The target is endoribonuclease YbeY from Bacillota.

Target sequence: MLIVAYDNRSDIEIEDTALEEIEDAMMRTLLHQEVEIECEISFSFVSPDEIKELNAEYRKKDTVTDVLSFPMHEDFCKNKKAIICDNPYLPLLLGDIVICTRQAEIQAKEYGNTFTRELSYLSVHSVLHLLGYDHMEEADKLLMRSIEKEIMNDD

Starting minibinder: MTEEEREELLEELIKYLRKLKKRIKKRGGPFILKLRQRARRFIERFGEHHGLDVDIEEMLDEVFQ

Modelled complex:
Amino acid sequence: MLIVAYDNRSDIEIEDTALEEIEDAMMRTLLHQEVEIECEISFSFVSPDEIKELNAEYRKKDTVTDVLSFPMHEDFCKNKKAIICDNPYLPLLLGDIVICTRQAEIQAKEYGNTFTRELSYLSVHSVLHLLGYDHMEEADKLLMRSIEKEIMNDD
Amino acid sequence: MTEEEREELLEELIKYLRKLKKRIKKRGGPFILKLRQRARRFIERFGEHHGLDVDIEEMLDEVFQ
Repeated sequence: MLIVAYDNRSDIEIEDTALEEIEDAMMRTLLHQEVEIECEISFSFVSPDEIKELNAEYRKKDTVTDVLSFPMHEDFCKNKKAIICDNPYLPLLLGDIVICTRQAEIQAKEYGNTFTRELSYLSVHSVLHLLGYDHMEEADKLLMRSIEKEIMNDD
Repeated sequence: MTEEEREELLEELIKYLRKLKKRIKKRGGPFILKLRQRARRFIERFGEHHGLDVDIEEMLDEVFQ
């Protein structure tokens, strides 16, 4: 089971059906990665100005980006450690996902995707980062892309 | 429940909340706004589980001050 704490600070409304679709995609990602414990994700929709500020502060890049991910646990995938709940009372907090809705909208049009499908793709990508995947190396990039395609049913 | 048992449970609760706060501060990122909400849920579940009556807002103020 996945609990998502949504916070929409952007000027684009996100329909409930879209939230359900992206949440389902994130759950499928967790299941694909054999994460069967209850998890929690903090998920924020933000403006271009806000994500630019976050990108500058936490990544030292003074630019708008489509998504930022902040994992709570650095060592799941990379160190092959079991994903274990850190307390008996609440779901395991995986971390934060921050999406710029305006940038996602631009990218959806550019790629010929619906807005919801673009949000889903960014969300799947972000969950993999919360689980410890990165794309510093080419092999890691290819692995992430193959998983993303499988979850999103791309050929 | 004895007063001593109550004190031990409150110490355990505060210790966990401070550990959570420290870990998020070390990681960085924008989560601090939602950390208080997660801590509130933890206090509620911990109190329910142990039959412990906790002033939730007072506890949050102590930890996040």

All structures and outcomes here are computed predictions, not measurements.

The first mutant is R23K+R27Y+F31N. Binder Arg23 and Arg27 lie against target Met72, Arg23 also bonds to target His73 and Asp86, and binder Phe31 covers target Asp96. Predicted binding is about the same as the parent's, so the starting design stays. Lys23 keeps the Asp86 salt bridge, Tyr27 keeps the Met72 contact, and Asn31 trades packing for a hydrogen bond to target Ser42, apparently an even exchange.

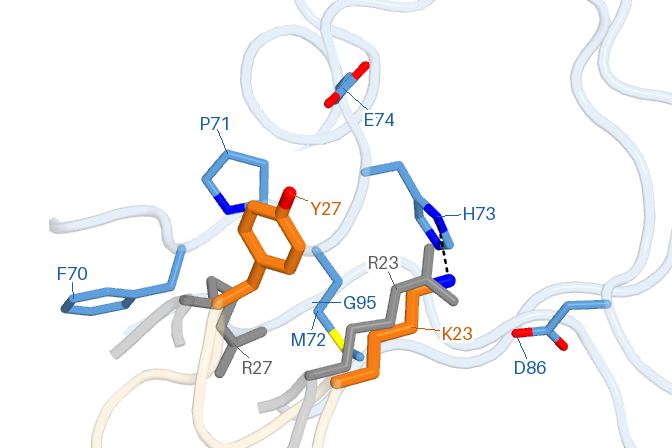
R27Y and R23K near target Met72 and Asp86, with old side chains gray, new ones orange and target residues blue. Only one of the repeated predictions is pictured each time, with dashes for its possible hydrogen bonds; only those that persist from model to model count as bonds in the text.

G29S+F31S+R41Y+H49Y changes residues that meet target Tyr58, Asp96, Glu40 and Tyr89, respectively. Engagement is predicted to fade. The mutant cannot be placed reliably, though losing the salt bridge from binder Arg41 to Glu40 is a plausible cost.

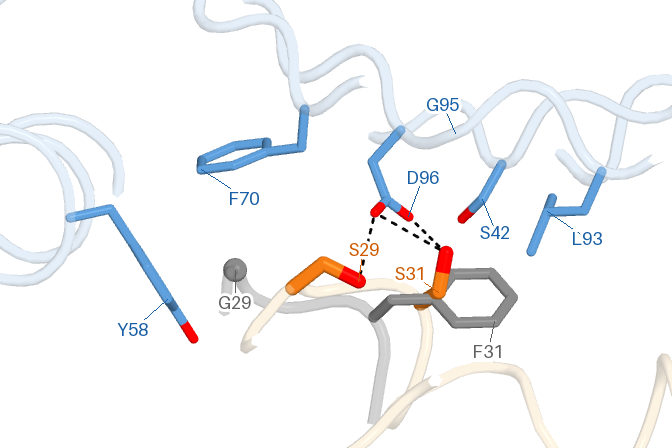
F31S and G29S near target Ser42, Tyr58 and Asp96.

In Y16M+R27Y+K34L+F64M, the outgoing Tyr16 contacts target Asn87, Arg27 contacts target Met72, and Phe64 has no steady partner. Binder Lys34 hydrogen-bonds to target Ser42, Ser44 and the backbone of Ala5 and Phe43. The change increases predicted affinity, and this mutant becomes the parent. Leu34 lies against target Ser42 and Leu93, Met16 reaches target Tyr89, Tyr27 bonds to the target's Phe70 backbone, and binder Leu20 meets target Leu90. Nonpolar packing may suit these strands better than a lysine, which is costly to strip of water, but no swap is isolated.

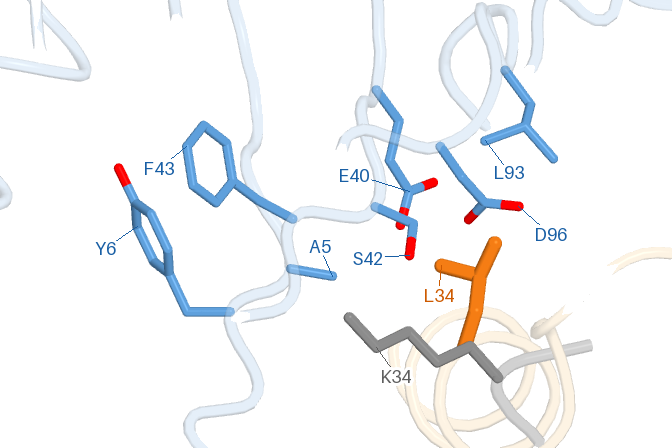
K34L among target Ala5, Ser42, Phe43 and Leu93.

L20K+L34F+R45K+F46D replaces both of those binder leucines, along with Arg45 and Phe46, which rest against target Tyr89. Once it is made, the modelled interaction is severely undermined. No dependable pose emerges; putting charges at the nonpolar contacts of positions 20 and 46 may be responsible.

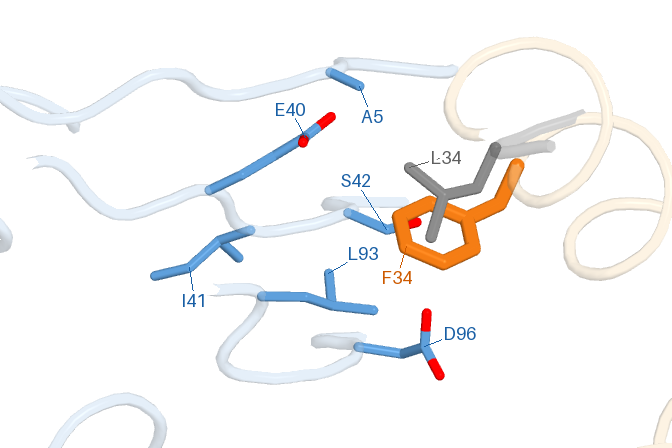
L34F near target Ser42 and Leu93.

R23K+Q37R+R38E+I56V alters the salt-bridge partners of target Asp86 (Arg23) and Glu40 (Arg38); binder Gln37 and Ile56 make little or no contact. This mutant is predicted to bind far more weakly than the parent. Its placement is uncertain, but a glutamate facing Glu40 would probably turn attraction into repulsion.

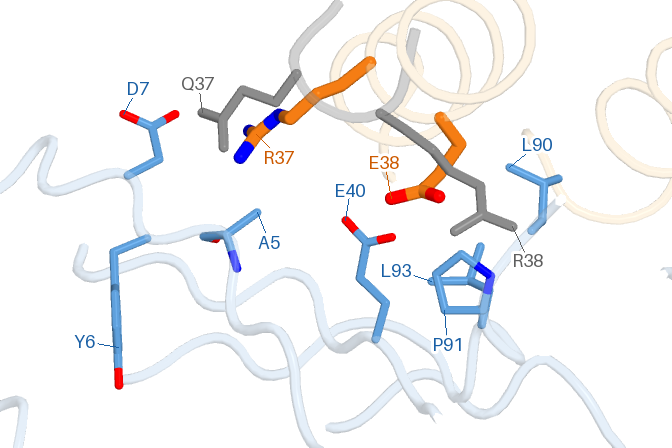
R38E and Q37R near target Ala5, Tyr6 and Glu40.

R23V+R41K+F42Y affects the bridges to target Asp86 and Glu40, plus binder Phe42, which nestles against target Asn87, Tyr89 and Leu90. Predicted engagement falls sharply, leaving no trustworthy pose. Valine cannot pair with an acid, lysine has less reach than arginine, and tyrosine's hydroxyl may crowd the target loop; any could contribute.

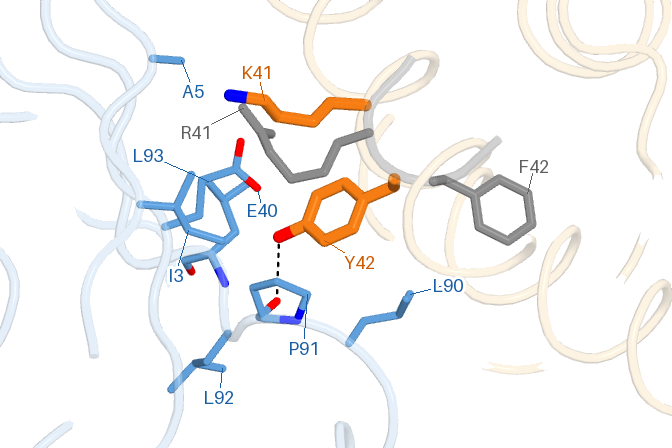
F42Y and R41K near target Ile3, Glu40 and Leu90.

K19R+R23T+R38I+R45V swaps basic residues paired with target Asp86 (Lys19 and Arg23), Glu40 (Arg38) and Glu38 (Arg45). The change greatly decreases computed affinity. The new contacts are unresolved, but removing so much positive charge opposite an acidic surface is a likely cause.

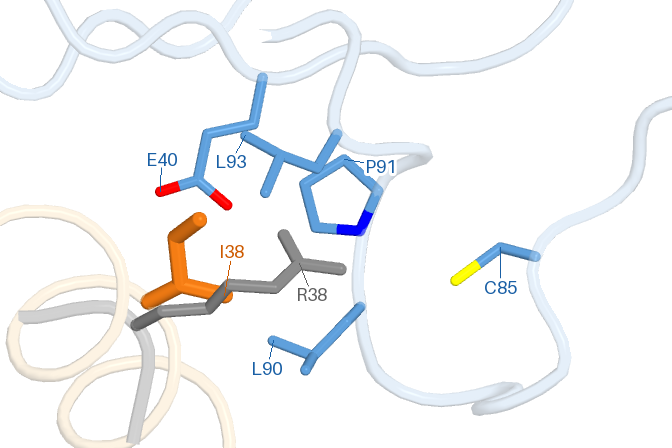
R38I overlaid on the parent's pose, near target Glu40, Leu90 and Pro91.

L20I+L34G+R45N+F46Y changes the binder's contacts with target Leu90 (Leu20), Ser42 and Leu93 (Leu34), and Tyr89 (Arg45 and Phe46). With these swaps, the predicted interaction is badly weakened and has no clear geometry. Glycine is one suspect, since it removes a packing side chain and tends to loosen helices.

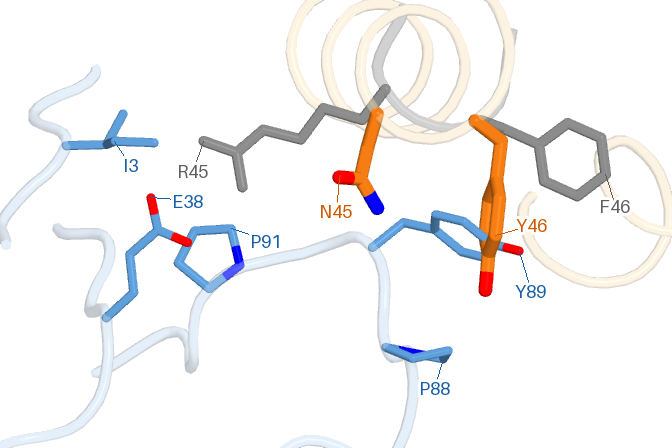
R45N and F46Y overlaid on the parent's pose, near target Glu38 and Tyr89.

In R23K+G29S+F31N, the outgoing Arg23 pairs with target Asp86, while in the binder's loop Gly29 grazes target Tyr58 and Phe31 covers target Asp96. This mutant is a far stronger predicted binder and becomes the parent. Lys23 holds the salt bridge, Ser29 hydrogen-bonds to Asp96, and Asn31 to target Ser42. Small polar side chains seem to suit this polar patch. However, R23K and F31N appeared earlier in a neutral mutant and G29S in a losing one, so the gain probably depends on the combination or its background.

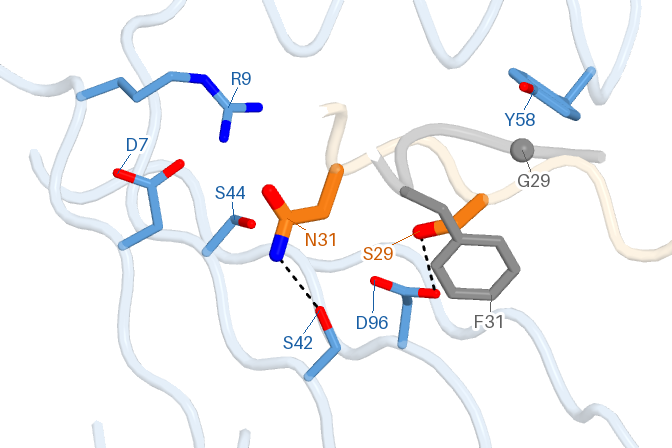
F31N and G29S near target Ser42, Tyr58 and Asp96.

N31S+L34M+R45N+I56V changes Asn31 and Leu34 at target Ser42, Arg45 at target Glu38 and Tyr89, and the noncontacting Ile56. Engagement is expected to remain steady, and the parent is kept. Ser31 loses the hydrogen bond, while Met34 reaches both Ser42 and target Leu93. Asn45 gives up the salt bridge but still bonds to the Tyr89 backbone, suggesting that this charge is dispensable here.

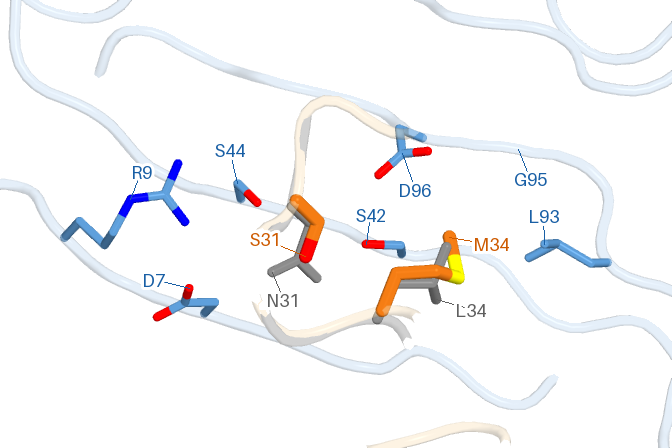
L34M and N31S near target Ser42, Leu93 and Asp96.

I24L+F42S+R45Y replaces Ile24, which brushes target Leu93, and Phe42 and Arg45, both against target Tyr89. The change cuts predicted affinity steeply. No reliable complex results, and serine is probably too small and polar to replace phenylalanine's packing.

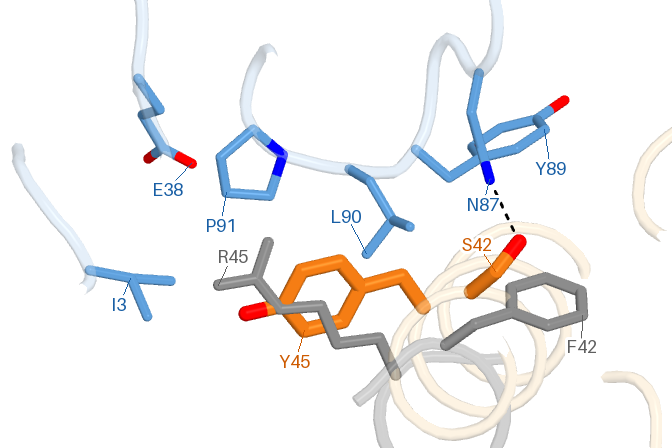
R45Y and F42S near target Glu38, Tyr89 and Leu90.

R38P+R45A removes arginines that bridge to target Glu40 and Glu38 and bond to the target backbone at Pro91 and Tyr89. Once it is made, the modelled interaction is heavily undermined, with no settled pose. Neither new side chain can form those bonds, and proline may also kink the binder's second helix.

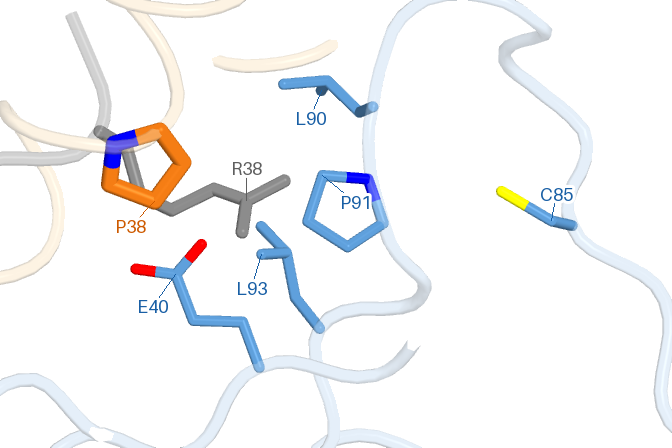
R38P near target Glu40, Pro91 and Leu93.

In L34A+A39G+R41Y+H49E, the outgoing Leu34 meets target Ser42, Arg41 bridges to target Glu40, His49 touches target Tyr89, and Ala39 has no steady partner. The mutant is predicted to bind far more weakly than the parent. Ala34 hardly reaches Ser42, Tyr41 trades the bridge for a hydrogen bond to target Glu38, and Glu49 stays on Tyr89. Binder Tyr27 also loses its packing against target Asp96. Thinner packing and the missing charge pair are the likely costs.

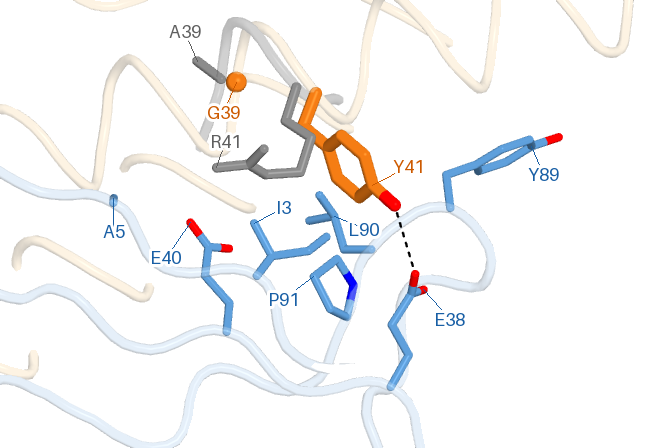
R41Y and A39G near target Ile3, Glu38 and Glu40.

R41K+F42H+F46W alters the same Glu40 bridge and the phenylalanines against target Tyr89. Computed engagement drops steeply, and the binder's position is unclear. Because charge and aromatic rings are retained, the result suggests that exact shape and polarity matter here.

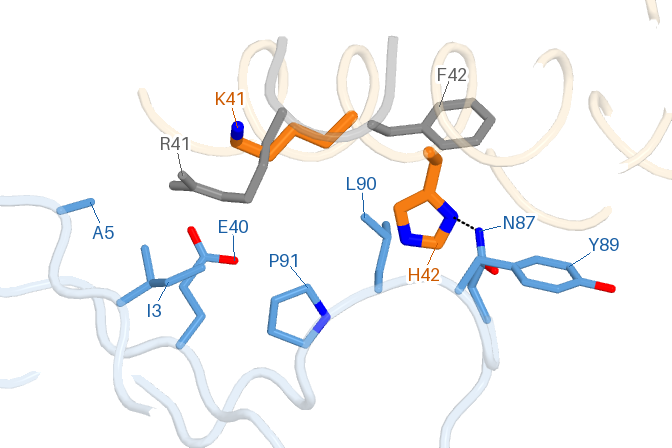
F42H and R41K near target Glu40, Tyr89 and Leu90.

I24M+F42Y+R45L+F46D changes a light contact with target Leu93 and much of the cluster around target Tyr89. The swaps greatly decrease expected affinity. Without a credible pose the cause is uncertain, but added polarity at binder positions 42 and 46 may spoil the surface that receives Tyr89.

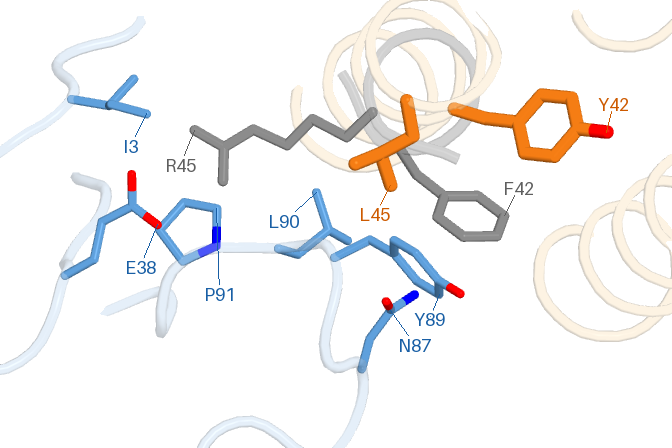
F42Y and R45L overlaid on the parent's pose, near target Tyr89 and Leu90.

G28D+F42K replaces Gly28, whose backbone bonds to target Tyr58, and Phe42, against target Asn87, Tyr89 and Leu90. With both made, the predicted interaction is weakened. Asp28 only skims Tyr58, and Lys42 keeps Tyr89 and Leu90 but not Asn87. The binder gains contacts with target Asp7, yet loses its bridges to target Asp86 and Arg45's bond to the Tyr89 backbone, which suggests a shift in how it sits.

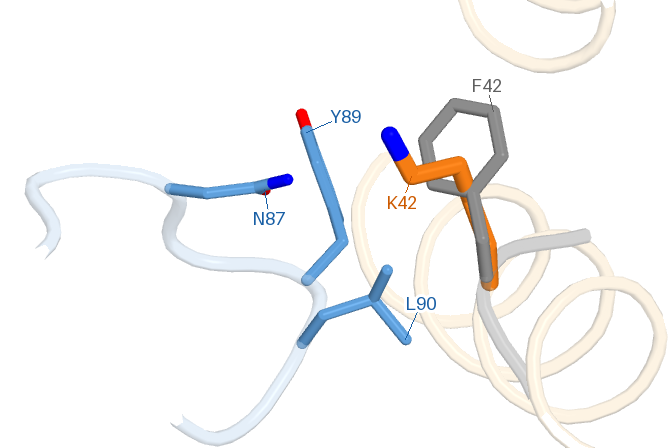
F42K beside target Asn87, Tyr89 and Leu90.

N31T+L34N+Q37A swaps the partners of target Ser42, plus Gln37, which grazes target Ala5 and Tyr6. This is a much weaker predicted binder than the parent. Thr31 leans on target Asp96 instead of bonding to Ser42, and Asn34 and Ala37 make no lasting contact. Binder Tyr27 loses contacts with Asp96, and Lys19 its bridge to target Asp86. A looser hold on the target's strands probably explains the drop.

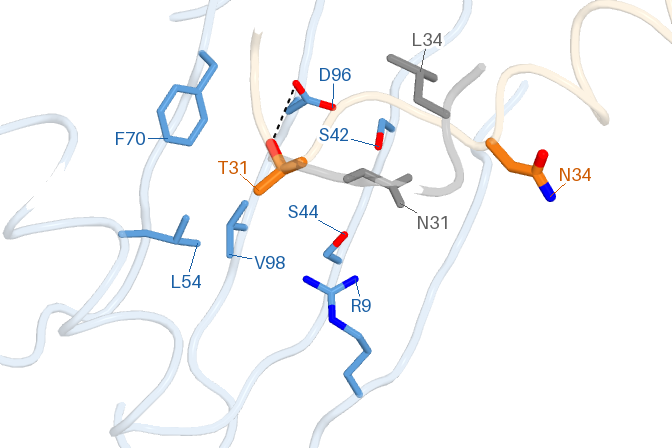
N31T and L34N near target Ser42 and Asp96.

P30K+R41P replaces Pro30, tucked against target Leu54, Phe70 and Asp96, and Arg41, paired with target Glu40. Modelled engagement fades drastically, and no firm pose remains. A charge in a largely nonpolar niche and a proline within a helix could each be responsible.

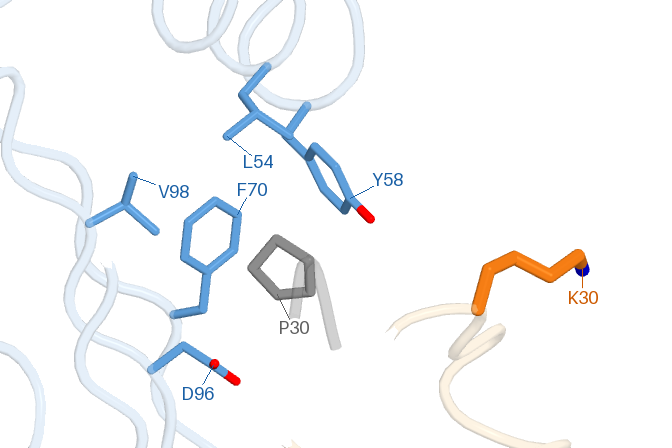
P30K overlaid on the parent's pose, near target Leu54, Phe70 and Asp96.

L20V+A39G trims Leu20, which rests on target Leu90, and Ala39, which has no steady target contact. The change increases predicted affinity and is carried forward. Val20 only brushes target Asn87 and Leu90, binder Asn31 gains contact with target Asp7, and binder Lys19 loses its bridge to target Asp86. These contacts do not readily explain the gain.

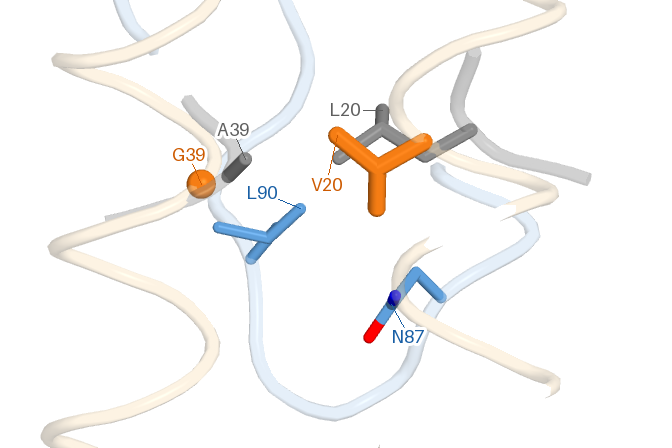
L20V and A39G near target Asn87 and Leu90.

This last mutant is the best design overall, with a confidently modelled interface and far better predicted binding than the start. It carries Y16M+L20V+R23K+R27Y+G29S+F31N+K34L+A39G+F64M.

Final sequence: MTEEEREELLEELIKMLRKVKKKIKKYGSPNILLLRQRGRRFIERFGEHHGLDVDIEEMLDEVMQ

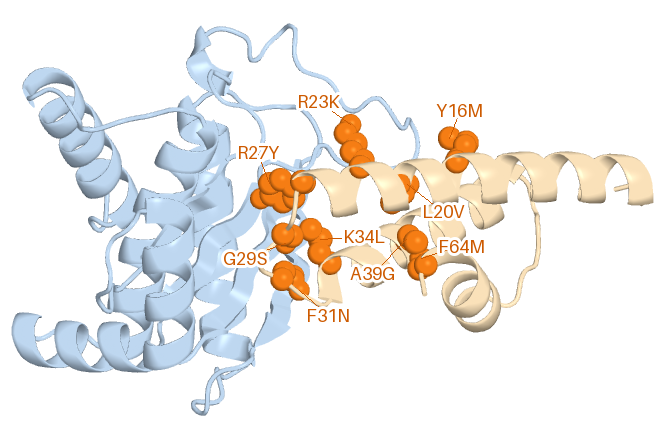
The final complex, with the target pale blue, the binder pale orange and side chains that differ from the start as orange spheres.

The predictions favor a binder whose second helix presents Arg38 and Arg41 to target Glu40 and surrounds target Tyr89 with Phe42, Arg45, Phe46, His49 and His50. Every mutant altering binder position 38, 41, 42 or 46 fares worse, although none changes that position alone. Position 45 appears to accept asparagine, which keeps the bond to the target backbone.

Against the target's strands, the predictions favor leucine or methionine at binder position 34 and a polar loop, with Ser29 bonding to target Asp96 and Asn31 to target Ser42. Binder Tyr27 and Pro30 supply packing against target Met72, Leu54 and Phe70, and a basic residue at binder position 23 pairs with target Asp86. The predictions argue against removing or reversing the charges facing Glu40, replacing the phenylalanines at Tyr89 even with other aromatics, making position 34 tiny or polar, and putting proline in the second helix.